# Covering a Mixed Surface: A Minibinder Case Study on a DUF433 Domain

The binder in this study covers a continuous but chemically mixed surface of its target. One part is a strand and loop region bearing an exposed tryptophan and several basic groups. Beside it run helices that offer methionine, leucine and valine between charged side chains. The last part is the C-terminal segment, where a short loop leads into a final helix and a greasy tail. A binder here needs nonpolar cover in some places and matched charge or hydrogen bonds in others.

The target is a DUF433 domain-containing protein from the PVC group of bacteria. The binder is a 73-residue helical minibinder. Everything reported here, structures and outcomes alike, was computed rather than measured; the effects are plausible but untested.

Target sequence: MKTKTPTPTPHIWLDETGRAWIDDTNIKVIEVVLDKMRPERWTADQIYEAHDHYLSLAQIYAAFAYYYDHQAEFDEEIERQDRMVEEMRAQSLNSPGRQKLRAMGLIP

Starting design: MKKIFEELHDELSDEEKEKADKYAKKYGIHSVIFVLVQAIDLGISPSAILNEETVEKVHDNFPDPALEKYFLQ

In the starting model, the binder's first helix met the target's L101, M104 and L106, and its third helix met the segment around G97. The end of its fourth helix reached W21, N26 and K28. The following loop and last helix lay along E31, L34, D82, M88 and R89. Each trial below made one substitution in the best design so far.

## Trial 1: I to Q at position 40

I40 sat on the binder's third helix, against the target's P96 and G97. Substituting Q was predicted to leave binding about the same, so I40 stayed. In the model, Q40 kept its contact with G97, lost P96 and gained one with K100. A likely reason is that glutamine, though polar, is still long enough to cover much of the same ground.

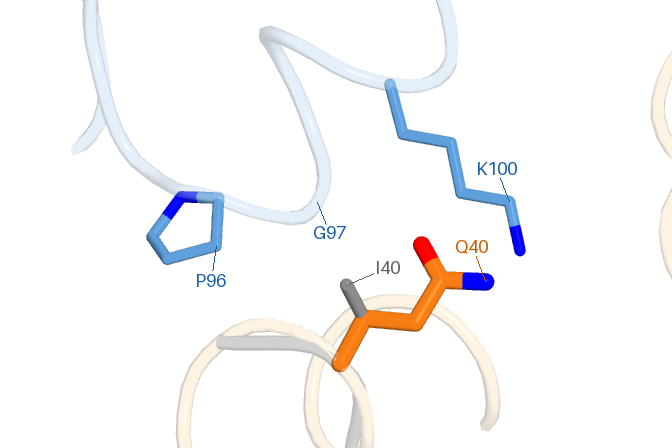
Close-up of I to Q at position 40, with the old side chain in gray, the new one in orange and the target's P96, G97 and K100 in blue. Dashes in these pictures mark polar contacts in a single prediction; a bond that most other predictions lack is treated as absent in the text.

## Trial 2: D to F at position 41

One residue along the same helix, D41 was replaced by phenylalanine, and computed binding went down. The aspartate side chain had hydrogen-bonded to the target's S95 and to the backbone of G97. F41 could only lie against S95 and P96. New contacts elsewhere, from I40 to K100 and from E56 to K2, did not make up the difference. The loss probably reflects a polar spot left without a polar partner. D41 was kept.

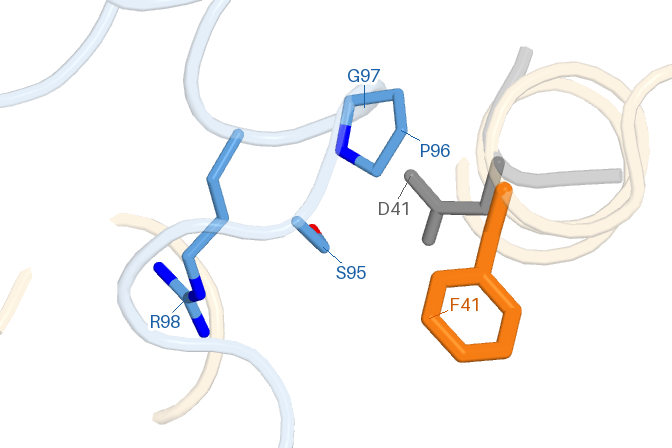
Close-up of D to F at position 41, with the target's S95, P96, G97 and R98.

## Trial 3: P to K at position 63

P63 lay in the loop before the last helix, touching the target's I30, E31, L34 and Q81. The lysine substitution was expected to hurt, and the proline remained. K63 kept E31 and L34 but lost I30 and Q81, and it brought a positive charge near the target's K28. Nearby, the binder's K26 and H59 lost their contacts with N26, although D60 gained a salt bridge with K28. Repulsion between the two lysines may have contributed.

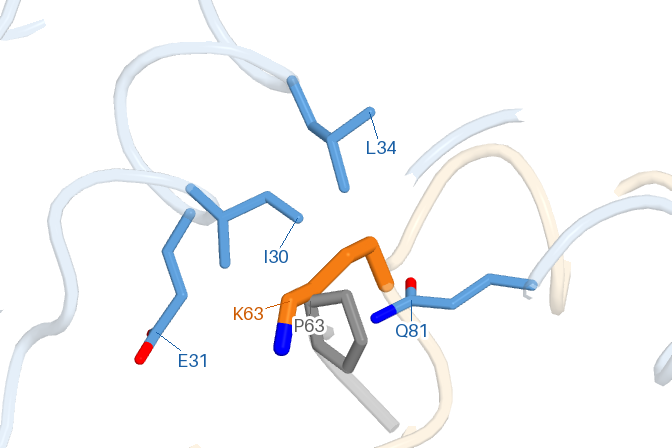
Close-up of P to K at position 63, with the target's I30, E31, L34 and Q81.

## Trial 4: F to A at position 71

F71, near the end of the last helix, covered the target's L101. Cutting it back to alanine brought a large predicted loss, and F71 was retained. The model no longer placed the binder with confidence, so no new contacts can be read from it. The simplest inference is that alanine is too small to replace the nonpolar cover phenylalanine gave to L101.

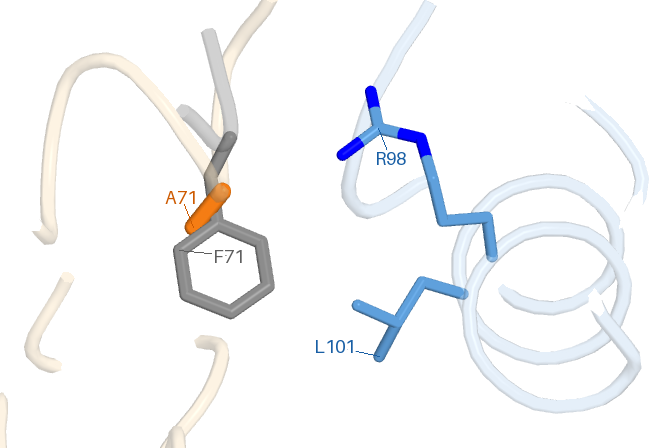
Close-up of F to A at position 71, with the target's R98 and L101.

## Trial 5: K to Q at position 26

On the binder's second helix, K26 gave way to glutamine with no real change in predicted binding, so the best design so far still carried K26. The residue's one listed contact was a hydrogen bond from its own backbone to the target's N26, and Q26 made it too. Because the side chain took no part in that bond, its identity probably matters little.

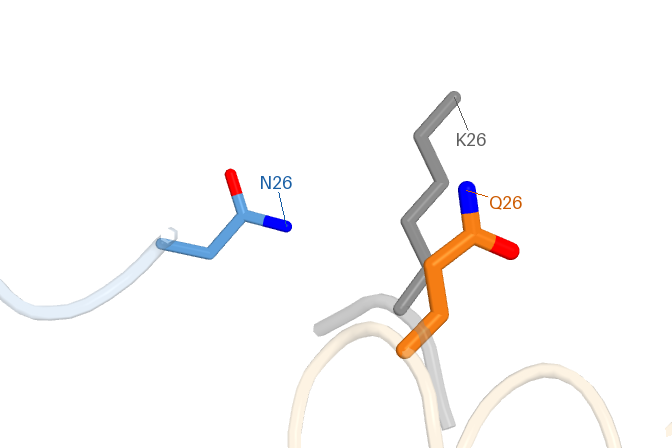
Close-up of K to Q at position 26 of the binder, with the target's N26.

## Trial 6: P to R at position 65

P65 stood at the start of the last helix, against the target's E31 and L34. Arginine was predicted to improve binding, and R65 was carried forward. It held on to L34, gave up E31 and lay along R38, another positive residue. D60 gained contact with W21, while P63 lost its contact with E31. These contacts do not clearly explain the gain, since an arginine beside an arginine would ordinarily count against the change.

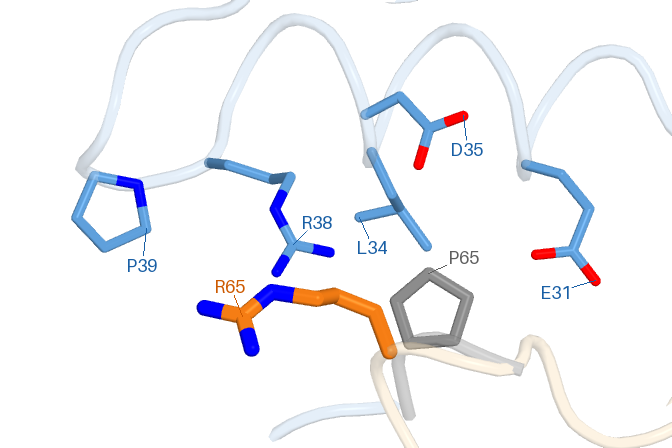
Close-up of P to R at position 65, with the target's E31, L34, D35, R38 and P39.

## Trial 7: L to K at position 42

L42, on the third helix, had no steady contact with the target. Nor did the lysine that replaced it, and predicted binding was essentially unchanged. L42 stayed in the design. A side chain that does not meet the target has little direct means of affecting the interface, which fits the result.

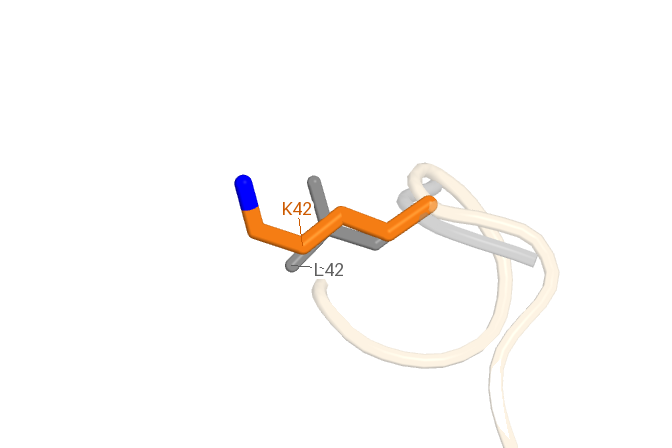
Close-up of L to K at position 42, where no target residue is close enough to be drawn.

## Trial 8: K to Q at position 26, with R65 in place

The substitution from trial 5 was repeated now that the best design so far carried R65. Again the model saw no meaningful difference, and K26 was kept. The backbone hydrogen bond to the target's N26 persisted. D60 lost its contact with W21, apparently at little cost. Two backgrounds thus gave the same reading: the side chain at position 26 appears to have little influence.

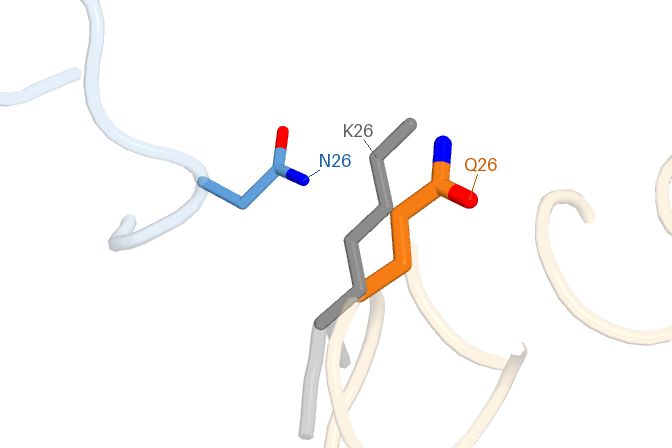
Close-up of K to Q at position 26 in the design carrying R65, with the target's N26.

## Trial 9: Y to D at position 70

Y70, on the last helix, was among the busiest residues in the interface. Its side chain lay against the target's M88, R89 and R98 and hydrogen-bonded to S92, while its backbone bonded to R98. Aspartate in its place was predicted to impair binding severely, so Y70 remained. The binder's placement became uncertain, leaving no contacts to compare. Aspartate has no ring with which to cover M88, a probable part of the problem.

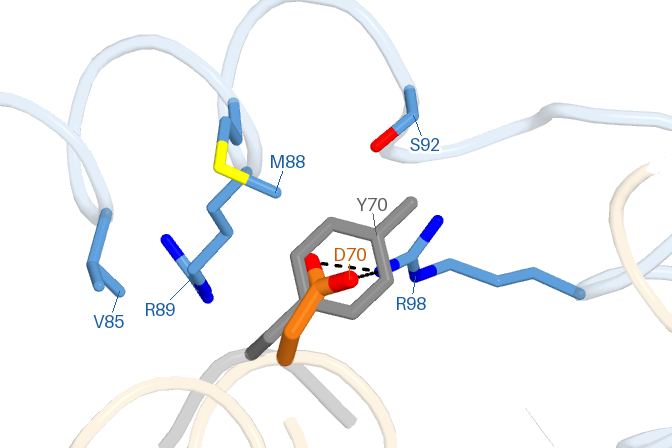
Close-up of Y to D at position 70, with the target's V85, M88, R89, S92 and R98.

## Trial 10: K to F at position 69

Just before Y70, K69 formed a salt bridge with the target's D82 and a backbone hydrogen bond to R89. With phenylalanine there, computed binding went down, and the lysine was kept. F69 found V85 to lie against, but both earlier contacts disappeared. Greasy contact with V85 probably did not repay the loss of a positive charge opposite D82.

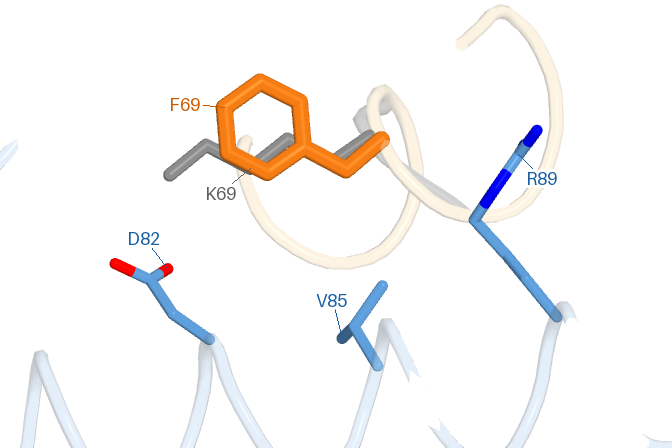
Close-up of K to F at position 69, with the target's D82, V85 and R89.

## Trial 11: F to D at position 71

Position 71 was tested again, this time with aspartate replacing the phenylalanine over the target's L101. The result was another large predicted loss, and F71 stayed. As with alanine, the model gave no dependable placement of the binder. Aspartate is both small and charged, a poor match for a leucine, so the two trials together suggest that this position needs a large nonpolar group.

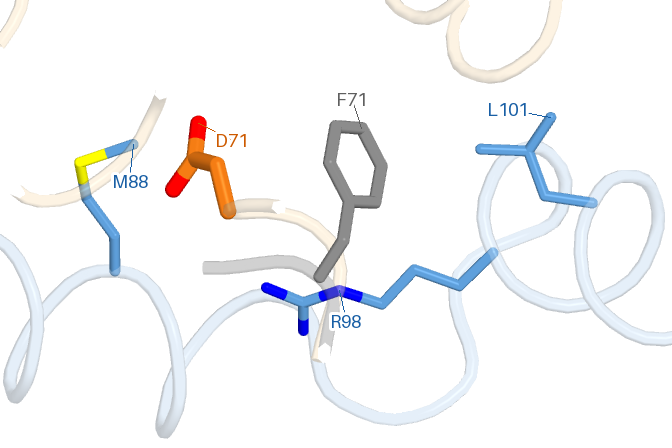
Close-up of F to D at position 71, with the target's M88, R98 and L101.

## Trial 12: E to L at position 7

E7, on the first helix, lay against the target's M104 and L106. Leucine there left predicted binding about level, and the glutamate was retained. L7 touched the same two residues. Leucine might seem the better match for such a nonpolar patch, but the chain of glutamate may already cover it well enough.

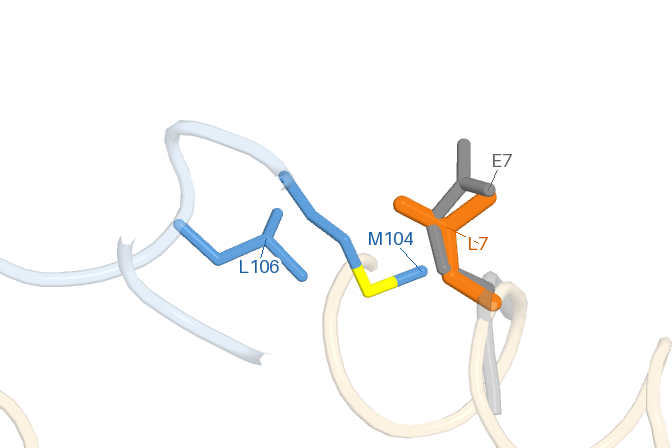
Close-up of E to L at position 7, with the target's M104 and L106.

## Trial 13: Y to W at position 70

Here tryptophan, another aromatic residue, replaced Y70 beside the target's M88, R89, S92 and R98. It was expected to hurt binding badly, and the tyrosine was kept. Once more the binder's placement was not confident, so the model shows no replacement contacts. Tryptophan's greater bulk may be more than this site can take.

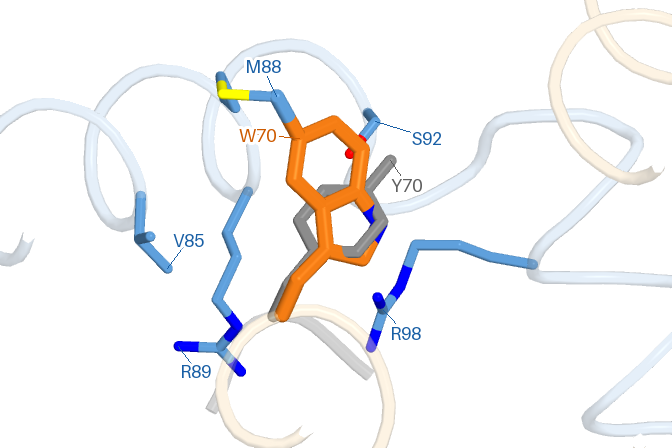
Close-up of Y to W at position 70, with the target's V85, M88, R89, S92 and R98.

## Trial 14: Y to F at position 70

Phenylalanine differs from tyrosine only in lacking the hydroxyl group. Predicted binding held steady, and Y70 stayed in the best design so far. F70 kept its contacts with the target's M88, R89 and R98, along with the backbone hydrogen bond to R98; only the bond to S92 was lost. The ring therefore seems to matter more here than the hydroxyl.

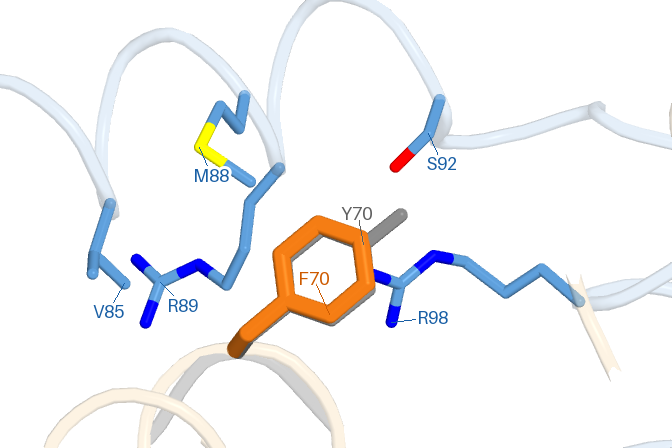
Close-up of Y to F at position 70, with the target's V85, M88, R89, S92 and R98.

## Trial 15: H to D at position 59

H59, near the end of the fourth helix, lay against the target's W21 and N26. Its side chain hydrogen-bonded to the backbone of N26, and its own backbone bonded to K28. Aspartate brought a predicted loss, so H59 was kept. D59 gained a salt bridge with K28 but sat near the negative E31 and lost W21 and N26. Neighboring contacts shifted as well: D60 let go of W21, N61 of R19 and D64 of E31, while F62 gained V85 and R65 gained D82. The new salt bridge probably could not offset the contacts lost.

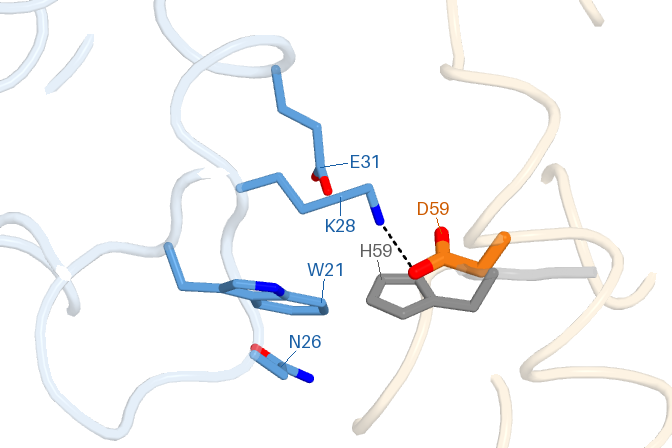
Close-up of H to D at position 59, with the target's W21, N26, K28 and E31.

## Trial 16: P to S at position 63

In the loop, P63 now touched the target's I30, L34 and Q81. Serine brought a large predicted gain, and S63 was carried forward. It gave up the nonpolar contacts but hydrogen-bonded to Q81 through both its backbone and its side chain. Around it, R65 moved from R38 to a salt bridge with D82, K69 also lay against D82, and E68 lost its salt bridge with R38. The new bonds to the polar Q81 are a reasonable explanation, though the neighboring shifts may share in the effect.

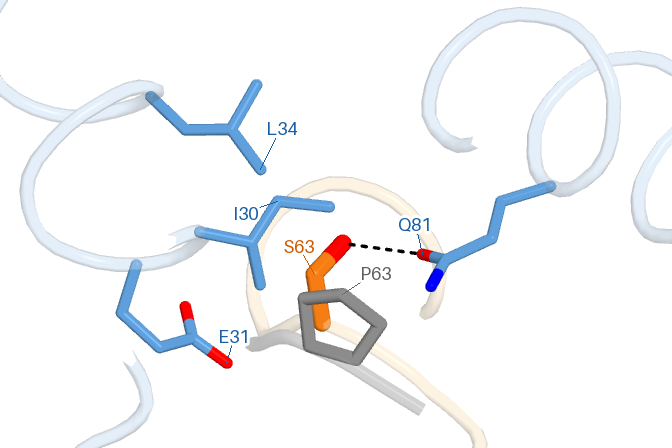
Close-up of P to S at position 63, with the target's I30, E31, L34 and Q81.

## Trial 17: S to N at position 63

Asparagine replaced the new serine, and a large loss was predicted; S63 stayed. The contacts do not account for this. N63 kept both hydrogen bonds to the target's Q81 and even added contact with L34, while the only listed loss was Y70's contact with R98. Asparagine's larger side chain may fit less well in the loop, but that remains a guess.

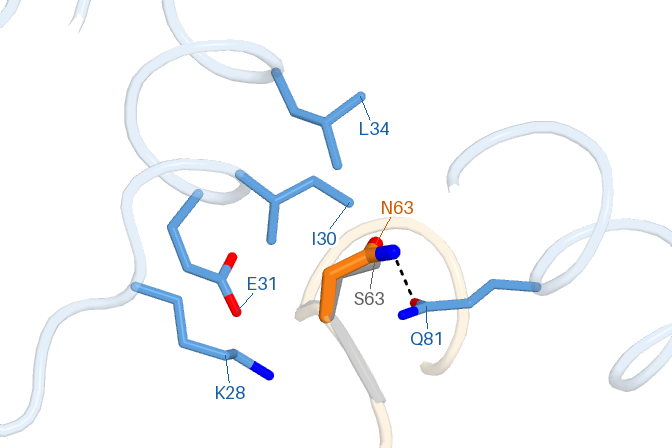
Close-up of S to N at position 63, with the target's K28, I30, E31, L34 and Q81.

## Trial 18: R to A at position 65

With S63 present, R65 touched the target's L34 and formed a salt bridge with D82. Alanine removed that salt bridge, yet computed binding was about the same, and R65 was retained. A65 still met L34. K69 lost its packing against D82, while Y70 gained contact with V85. K69 may already supply enough positive charge near D82, making a second source dispensable.

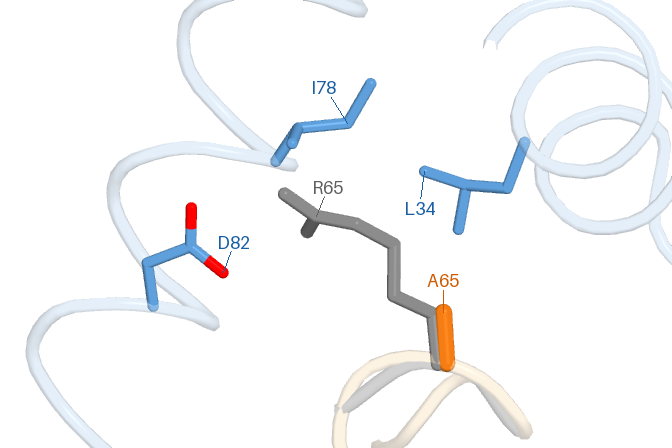
Close-up of R to A at position 65, with the target's L34, I78 and D82.

## The best design overall

The best design carried two substitutions relative to the start, P to R at position 65 and P to S at position 63. Its predicted improvement over the starting design was large, and the model placed its interface with confidence.

Final design: MKKIFEELHDELSDEEKEKADKYAKKYGIHSVIFVLVQAIDLGISPSAILNEETVEKVHDNFSDRALEKYFLQ

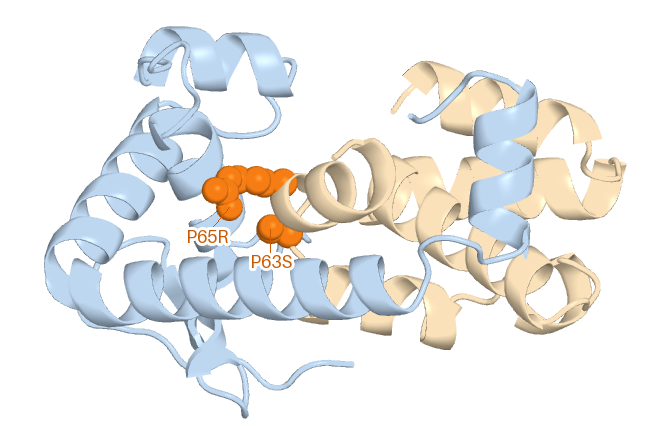
The whole final complex, with the target in pale blue, the binder in pale orange and the side chains that differ from the start as orange spheres.

## What this target wants from a binder

The predictions favor a binder whose last helix supplies the main nonpolar anchors. Position 71 should carry a large nonpolar side chain over the target's L101; phenylalanine served, while alanine and aspartate were both predicted to fail badly. Position 70 wants a single aromatic ring beside M88, R89 and R98. Tyrosine and phenylalanine scored alike, so the hydroxyl looks optional, but aspartate and the bulkier tryptophan are best avoided.

Around these anchors, polar and charged partners deserve to be kept. At position 69, a lysine facing D82 was favored over phenylalanine. At position 41, an aspartate that can hydrogen-bond to S95 and the backbone of G97 was favored over phenylalanine. At position 59, histidine suited W21 and N26 better than aspartate did, even though aspartate could pair with K28.

The loop at position 63 was the most sensitive to detail. Serine beside Q81 was strongly favored over proline, while lysine in the earlier background and asparagine in the later one were both disfavored. Asparagine kept serine's hydrogen bonds, so those bonds alone do not secure a good result. Position 65 is less clear: arginine was favored over proline before S63 was present, but alanine did as well as arginine afterward. Avoiding proline there is better supported than requiring a positive charge.

Other positions appear to offer freedom. Glutamine was tolerated at positions 26 and 40, leucine at position 7 and lysine at position 42, which makes them candidates for adjusting other properties of the binder. The broad lesson is to match each part of the surface: nonpolar bulk over L101, a modest aromatic ring by M88, and polar or charged groups where S95, G97, Q81 and D82 can meet them.